The target was a UrcA family protein from Alphaproteobacteria. Its binding site comprised an exposed strand and a neighboring helix, both rich in arginine.

Target sequence: MLVAAAVATSAVETWTAGDDGLTQRFAEDLRLATAAMTGPPLRATIAQIEPTSGGKWITTVTFRRAGRDIYVARCTRKERDLPQCAQRAAAAAERLLRKVR

Starting minibinder, 78 residues: MSAAEADRLADELLDRLARSVDASRYEIARIEDDDGATFEITLSDSRRDLPIRAIIRTYDDALREIERFIERFRRASQ

Computed backbone of the complex, before any changes:
């Protein structure tokens, strides 16, 4: 129960450029995966998820630090595996917060 | 490269670029699918019409390639 008092604000602020259901679900997954992260503010901007000609989907998360884009996580998977892309992006966020402390 | 290799390389790329290039002048892109991961490193400079980009596909050559790329960027920026 102590966790509830400590999770007032995540260091990762998630923004989305898409309002479709797939992009919104991905954004929710990323917010949950990063909810407990601490450190200097890091903005994650999620592009609208795009289809490929091969029946897969492309997720693109751009991380911005101090007003500057520094890292892009692009991940292409079948729709059912897009949660793996969210976990990859969360790992990138954790790495960035560790490296810029 | 494999996901595990890419994880290790991501840390090293951030360390090397932070030591060598102003944070406003680099961007790292990890591009991955079912088959593996590739990194694209973009370096920019206000004196350059287009940013320069390196693509890193294998872990074994990565550090040598990035050091050569950073040196090319520095030389072009002088």
């Amino acid at each position: 129960m102590l966790v509830a008092a400590a999770v007032a604000t995540s260091a990762v602020e998630t923004w989305t450029a898409g309002d479709d259901g797939l992009t919104q679900r991905f954004a929710e997954d990323l917010r949950l995966a990063t909810a407990a992260m601490t450190g200097p503010p890091l903005r994650a901007t999620i592009a609208q998820i795009e289809p490929t000609s091969g029946g897969k989907w492309i997720t693109t998360v751009t991380f911005r630090r101090a007003g500057r884009d520094i890292y892009v996580a692009r991940c292409t998977r079948k729709e059912r595996d897009l949660p793996q892309c969210a976990q990859r992006a969360a790992a990138a966020a954790e790495r960035l917060l560790r490296k810029v402390r | 490269m494999s996901a595990a290799e890419a994880d290790r390389l991501a840390d090293e790329l951030l360390d090397r670029l932070a030591r060598s290039v102003d944070a406003s002048r680099y961007e790292i892109a990890r591009i991955e699918d079912d088959d593996g991961a590739t990194f694209e490193i973009t370096l920019s400079d206000s004196r350059r019409d287009l940013p320069i980009r390196a693509i890193i596909r294998t872990y074994d050559d990565a550090l040598r390639e990035i050091e050569r790329f950073i040196e090319r960027f520095r030389r072009a920026s002088q």

The binder's first strand paired with the target's strand, while its first helix lay against the target's helix. All structures and binding changes here were computed, not measured, and may be mistaken.

The first round changed A to K at position 3, which grazed target R88, and E to A at position 32, whose glutamate formed salt bridges with target R77 and R88. Computed binding went down sharply. No reliable complex emerged, plausibly because an acid had been removed and a base added near those arginines.

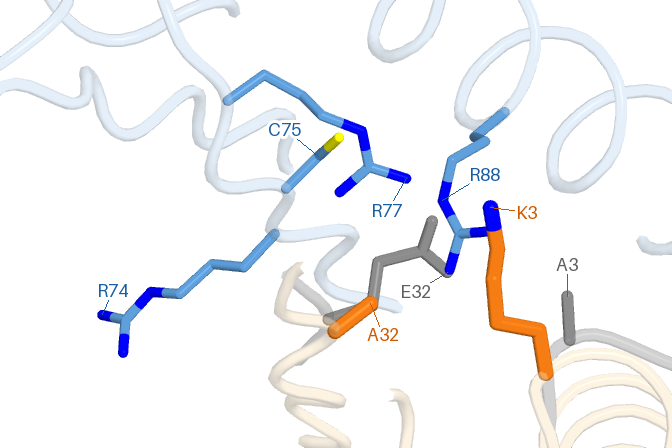
E to A at position 32 and A to K at position 3 near target R77 and R88, with old side chains gray, new ones orange and target residues blue. Only one of the repeated predictions is pictured each time, with dashes for its possible hydrogen bonds; some don't hold up in repeat predictions, and the text doesn't count them.

Next came L to Q at position 14, E to Q at 32 and D to Y at 34. The helix leucine had rested on target R95, L96 and K99, and the two acids had engaged target K56, R77 and R88. Computed binding fell far below the start, with no dependable placement. Lost packing or lost charge could each have contributed.

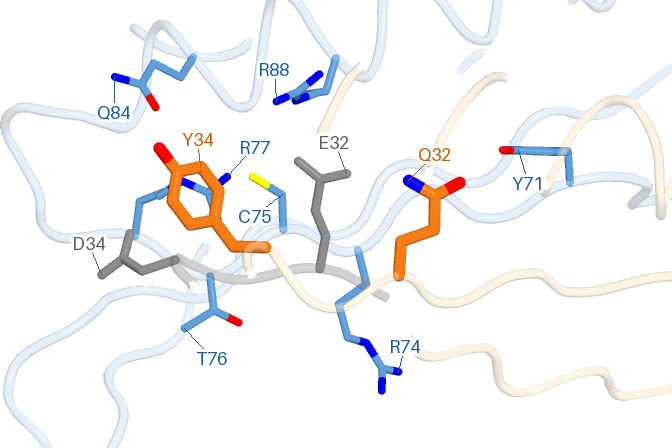
E to Q at position 32 and D to Y at 34, overlaid on the earlier pose near target R77 and R88.

Round three combined L to W at position 14, Y to F at 26, which brushed target D69 and I70, and E to K at 32. Again computed binding dropped steeply and the pose was uncertain. A lysine facing target R77 and R88 was probably repelled.

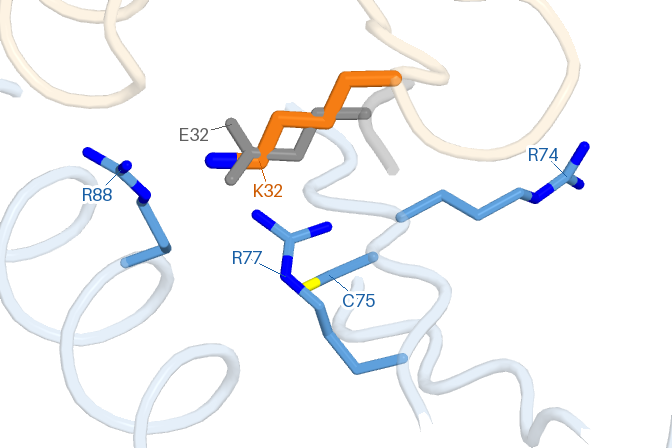
E to K at position 32, overlaid on the earlier pose beside target R77 and R88.

A to S at position 23, a loop residue skimming target R68 and I70, accompanied R to V at 30, a strand residue lying on target Y71. The result was a large fall in computed binding. With no trustworthy pose, the cause stayed unclear, though valine may have suited this polar spot poorly.

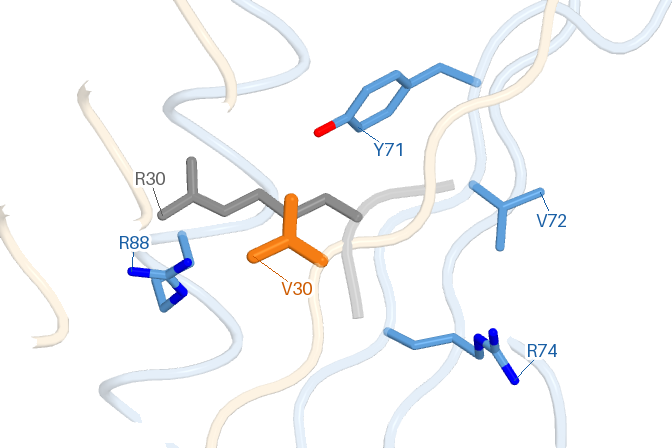
R to V at position 30, with target Y71, V72, R74 and R88.

Round five changed A to V at position 29, against target V72, and R to Q at 30, whose arginine sat near target R88 and R95. Computed binding went up, making this the current lead. Binder V29 still touched target V72, while Q30 kept the backbone pairing and gained a hydrogen bond to target Y71. That bond and reduced charge repulsion likely helped, although neither mutation was tested alone.

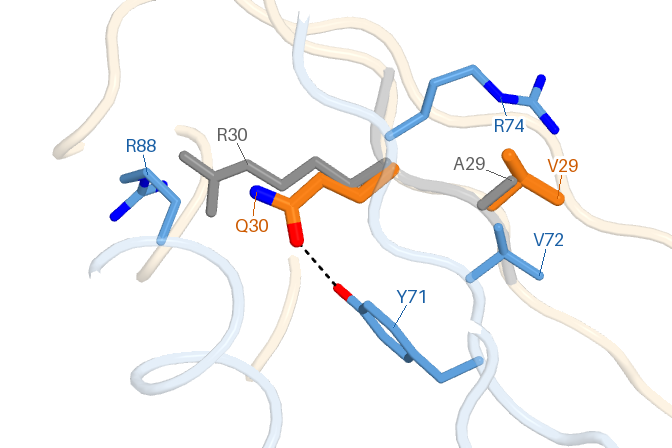
R to Q at position 30 and A to V at 29, beside target Y71 and V72.

On this lead came A to G at position 10 and L to F at 14, both touching target R95, plus Q to K at 30. Computed binding went down a long way. Glycine lost the contact and may have loosened the helix, phenylalanine shifted toward target I70 and V100, and lysine traded the hydrogen bond for positive charge near target R88.

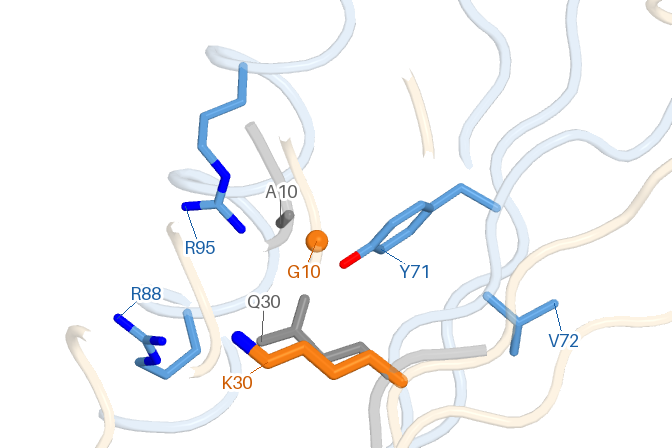
Q to K at position 30 and A to G at 10, with target Y71, R88 and R95.

Round seven paired L to A at position 14, then nestled against target Y71, R95, L96 and K99, with I to T at 31, which grazed target R74. A steep decline in computed binding followed. Threonine settled against R74, but alanine scarcely reached K99, and binder D11 lost its salt bridge to R95. The leucine's bulk apparently helped seat the helix.

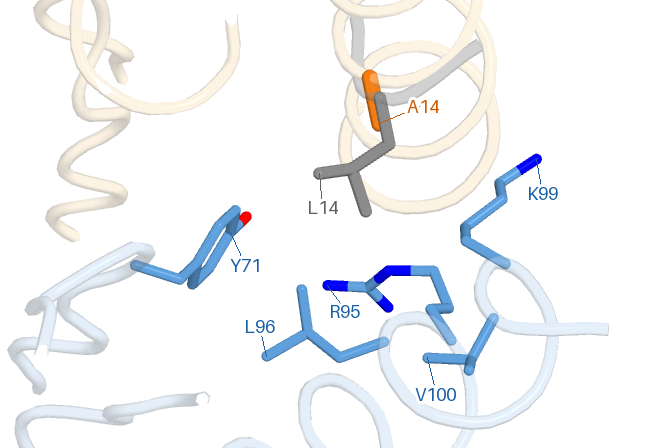
L to A at position 14, facing target Y71, R95, L96 and K99.

The next mutations were Y to M at position 26, at the interface margin, Q to V at 30, the partner of target Y71, and E to Q at 32, the partner of target R88. Computed binding plunged, leaving no convincing complex. Valine's side chain cannot hydrogen bond and glutamine cannot form a salt bridge, so both losses may have counted.

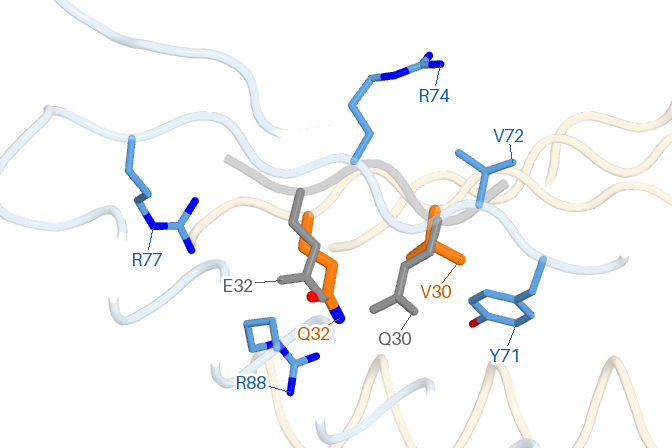
Q to V at position 30 and E to Q at 32, overlaid on the earlier pose near target Y71 and R88.

Round nine tried A to D at position 6, lightly touching target R88, and Y to F at 26, lightly touching target D69, I70 and V100. Computed binding held about level, and the current lead stayed. Both contacts remained glancing, suggesting that little depended on them.

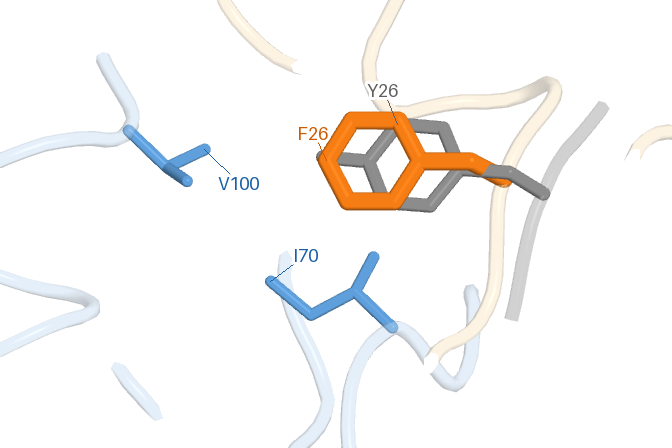
Y to F at position 26, near target I70 and V100.

L to N at position 14, against the target helix, came with D to E at 33, which made a backbone hydrogen bond with target R77. This sent computed binding far down, without a reliable pose. Small, polar asparagine was probably a poor substitute for leucine's hydrophobic surface.

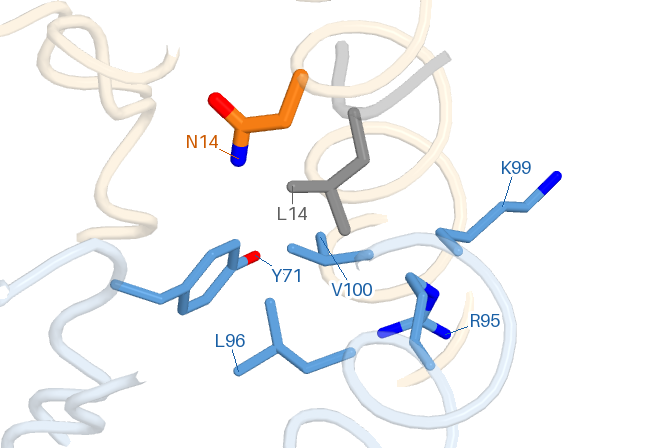
L to N at position 14, overlaid on the earlier pose by target R95, L96 and K99.

Round eleven changed V to L at position 29, Q to F at 30 and D to Y at 34, altering contacts with target V72, Y71 and the K56 and R77 pair, respectively. Computed binding fell heavily and the placement became uncertain. Crowding was one possible cause, and the loss of a hydrogen bond and salt bridges another.

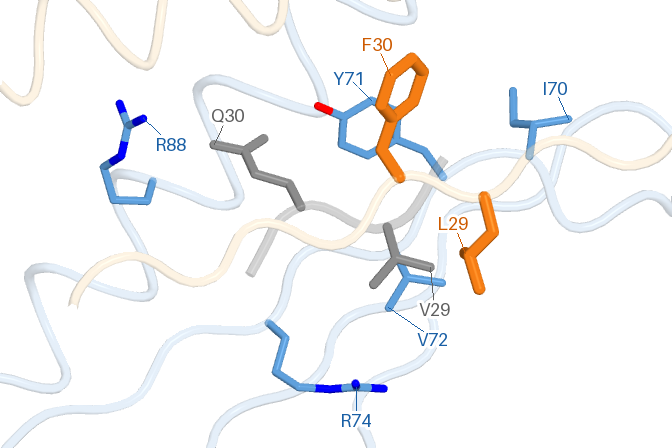
Q to F at position 30 and V to L at 29, overlaid on the earlier pose near target Y71 and V72.

Two acids changed next: D to Y at position 15, paired with target K99, and E to D at 32, paired with target R88. Computed binding went down. Tyrosine hardly met K99, whereas aspartate kept its salt bridge and touched target C75. Retaining the charge may explain why this fall was milder than others involving position 32.

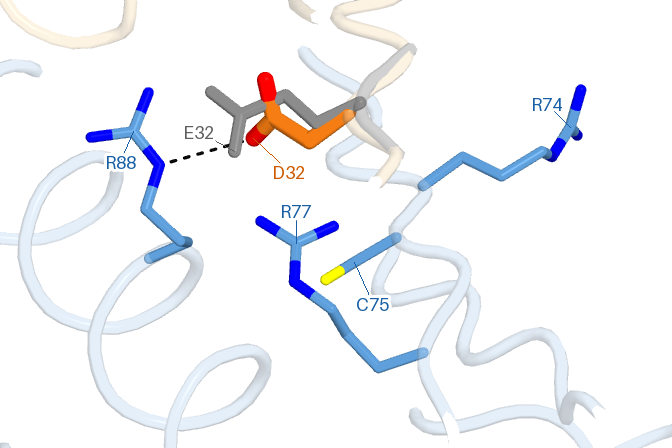
E to D at position 32, with target C75, R77 and R88.

Round thirteen brought A to I at position 3, near target R88, D to E at 34, bridging target K56 and R77, and I to V at 41, away from the interface. Computed binding rose, and all three entered the current lead. Binder E34 kept the K56 salt bridge and lay against R77, while I3 still only grazed R88. These contacts did not clearly explain the gain.

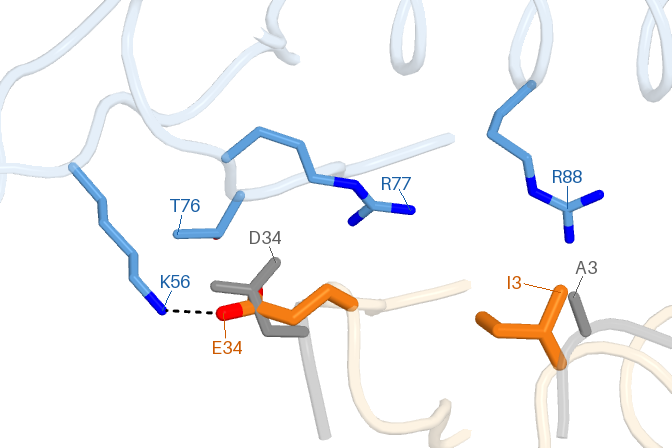
D to E at position 34 and A to I at 3, with target K56, R77 and R88.

Then came D to A at position 11, which formed salt bridges with target R95 and R98, R to S at 25, which had no steady contact, and F to W at 39, which skimmed target Y71. Computed binding sank sharply, with no credible pose. Losing the helix's salt bridges was a likely cause, though tryptophan might also have strained the fold.

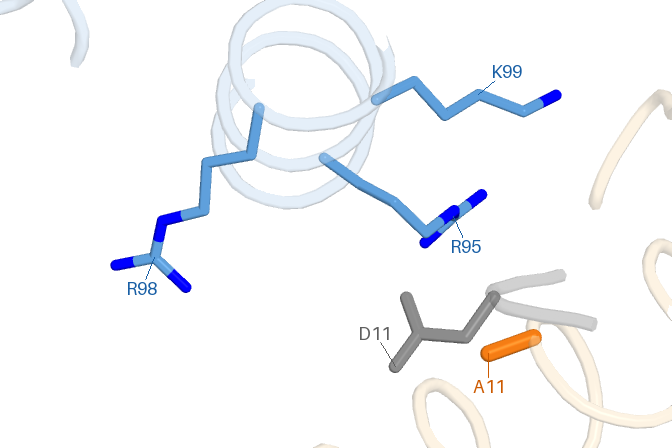
D to A at position 11, facing target R95, R98 and K99.

Round fifteen joined L to F at position 14, on the target helix, with E to Y at 27, near the like-charged target D69. Computed binding declined. Yet phenylalanine added target V100 to the leucine's contacts, and tyrosine lay across target D69, I70 and V72. The contacts offered no clear reason, and touching more residues evidently did not ensure a better fit.

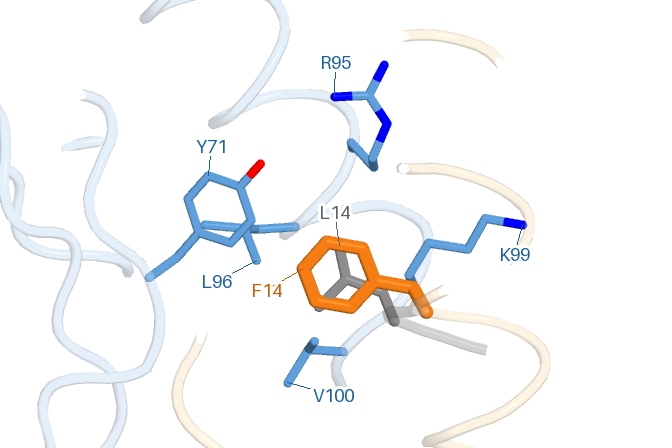
L to F at position 14, among target Y71, L96, K99 and V100.

The following round made A to S at position 18, which brushed target K99, Y to F at the marginal position 26, and R to V at 48, outside the interface. Computed binding went up, and this became the current lead. Binder S24 gained a backbone hydrogen bond to target R68, and binder E27 met target D69, but both had also happened in round nine without benefit. Shedding a positive charge may have helped against this basic site.

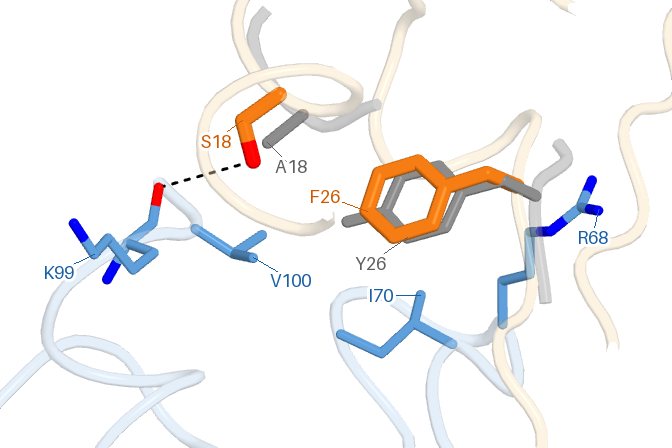
Y to F at position 26 and A to S at 18, near target R68, I70, K99 and V100.

Round seventeen changed A to E at position 23, loosely touching target R68, I70 and V100, and P to K at 51, which had no lasting contact. Computed binding climbed, and both mutations were kept. Binder E23 formed a salt bridge with target R65 and rested on I70, a plausible source of the gain, although binder K51 could have acted through the fold.

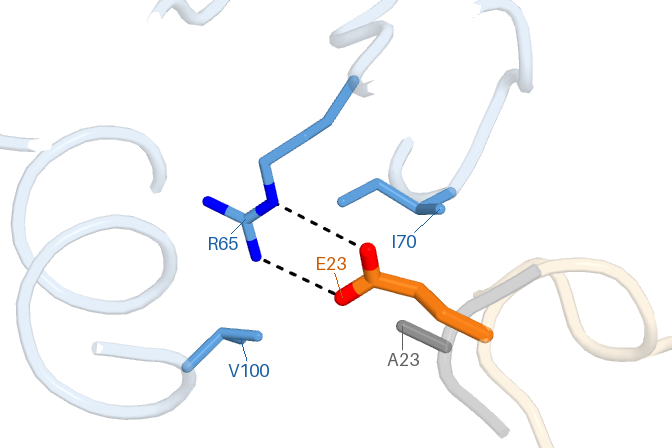
A to E at position 23, with target R65, I70 and V100.

Next were E to H at position 27, against target D69, D to G at 33, bonded to target R77, and L to V at 63, off the interface. Computed binding was essentially unchanged, so the current lead remained. Histidine touched target D69 and I70, and glycine preserved the backbone bond. Relief of repulsion may have been offset by lost packing on target R74, C75 and R77.

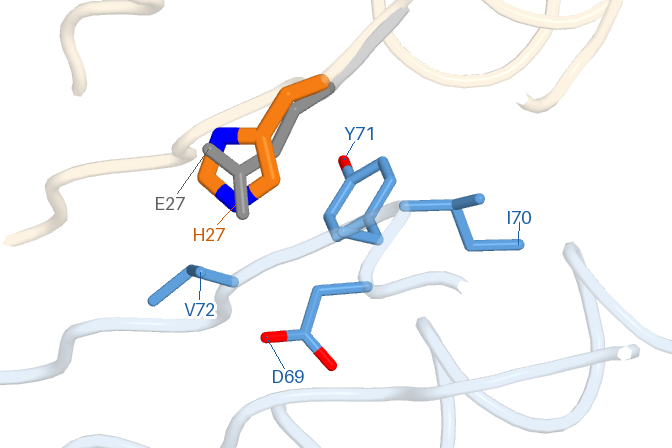
E to H at position 27, beside target D69 and I70.

Round nineteen made I to L at position 28, on target Y71, V to T at 29, on target V72, and E to I at 32, bridging target R77 and R88. Computed binding dropped greatly. The strands stayed paired, but those salt bridges vanished, as did the hydrogen bond from binder Q30 to target Y71. Backbone pairing alone seemed insufficient.

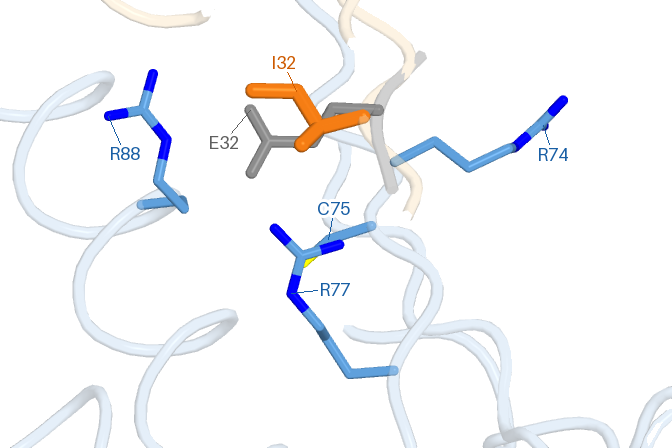
E to I at position 32, with target R74, C75, R77 and R88.

The best design was the lead from round seventeen, with computed binding far above the start. It carried I3, S18, E23, F26, V29, Q30, E34, V41, V48 and K51.

Final sequence: MSIAEADRLADELLDRLSRSVDESRFEIVQIEDEDGATFEVTLSDSRVDLKIRAIIRTYDDALREIERFIERFRRASQ

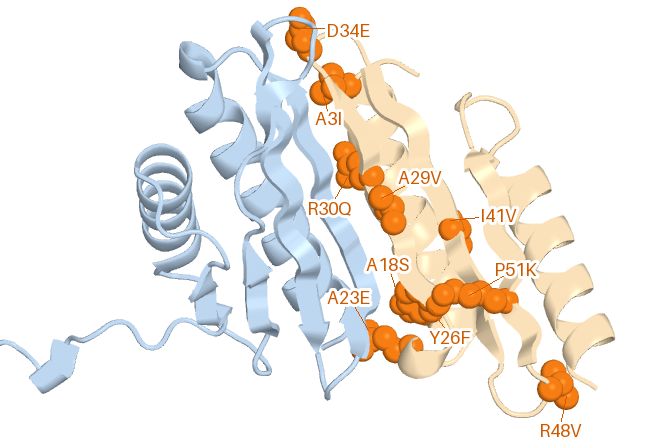
The final complex, with the target pale blue, the binder pale orange and side chains that differ from the start as orange spheres.

The predictions favored a binder whose positions 28, 30 and 32 paired through the backbone with target I70 to T76, and whose acids met the surrounding positive charges. Binder E32 faced target R77 and R88, and every variant lacking an acid there fared far worse, though always alongside other mutations. Binder D7 and D11 engaged target R88, R95 and R98, while binder E23 and E34 reached target R65 and K56 at opposite ends of the strand.

Between these charges, the predictions preferred leucine at position 14 against the target helix, hydrophobic residues at 28 and 29, and neutral, hydrogen-bonding glutamine at 30 beside target Y71. They disfavored designs that removed the acid at 11 or 32, put a basic or hydrophobic residue at 30, or made position 14 small, polar or aromatic.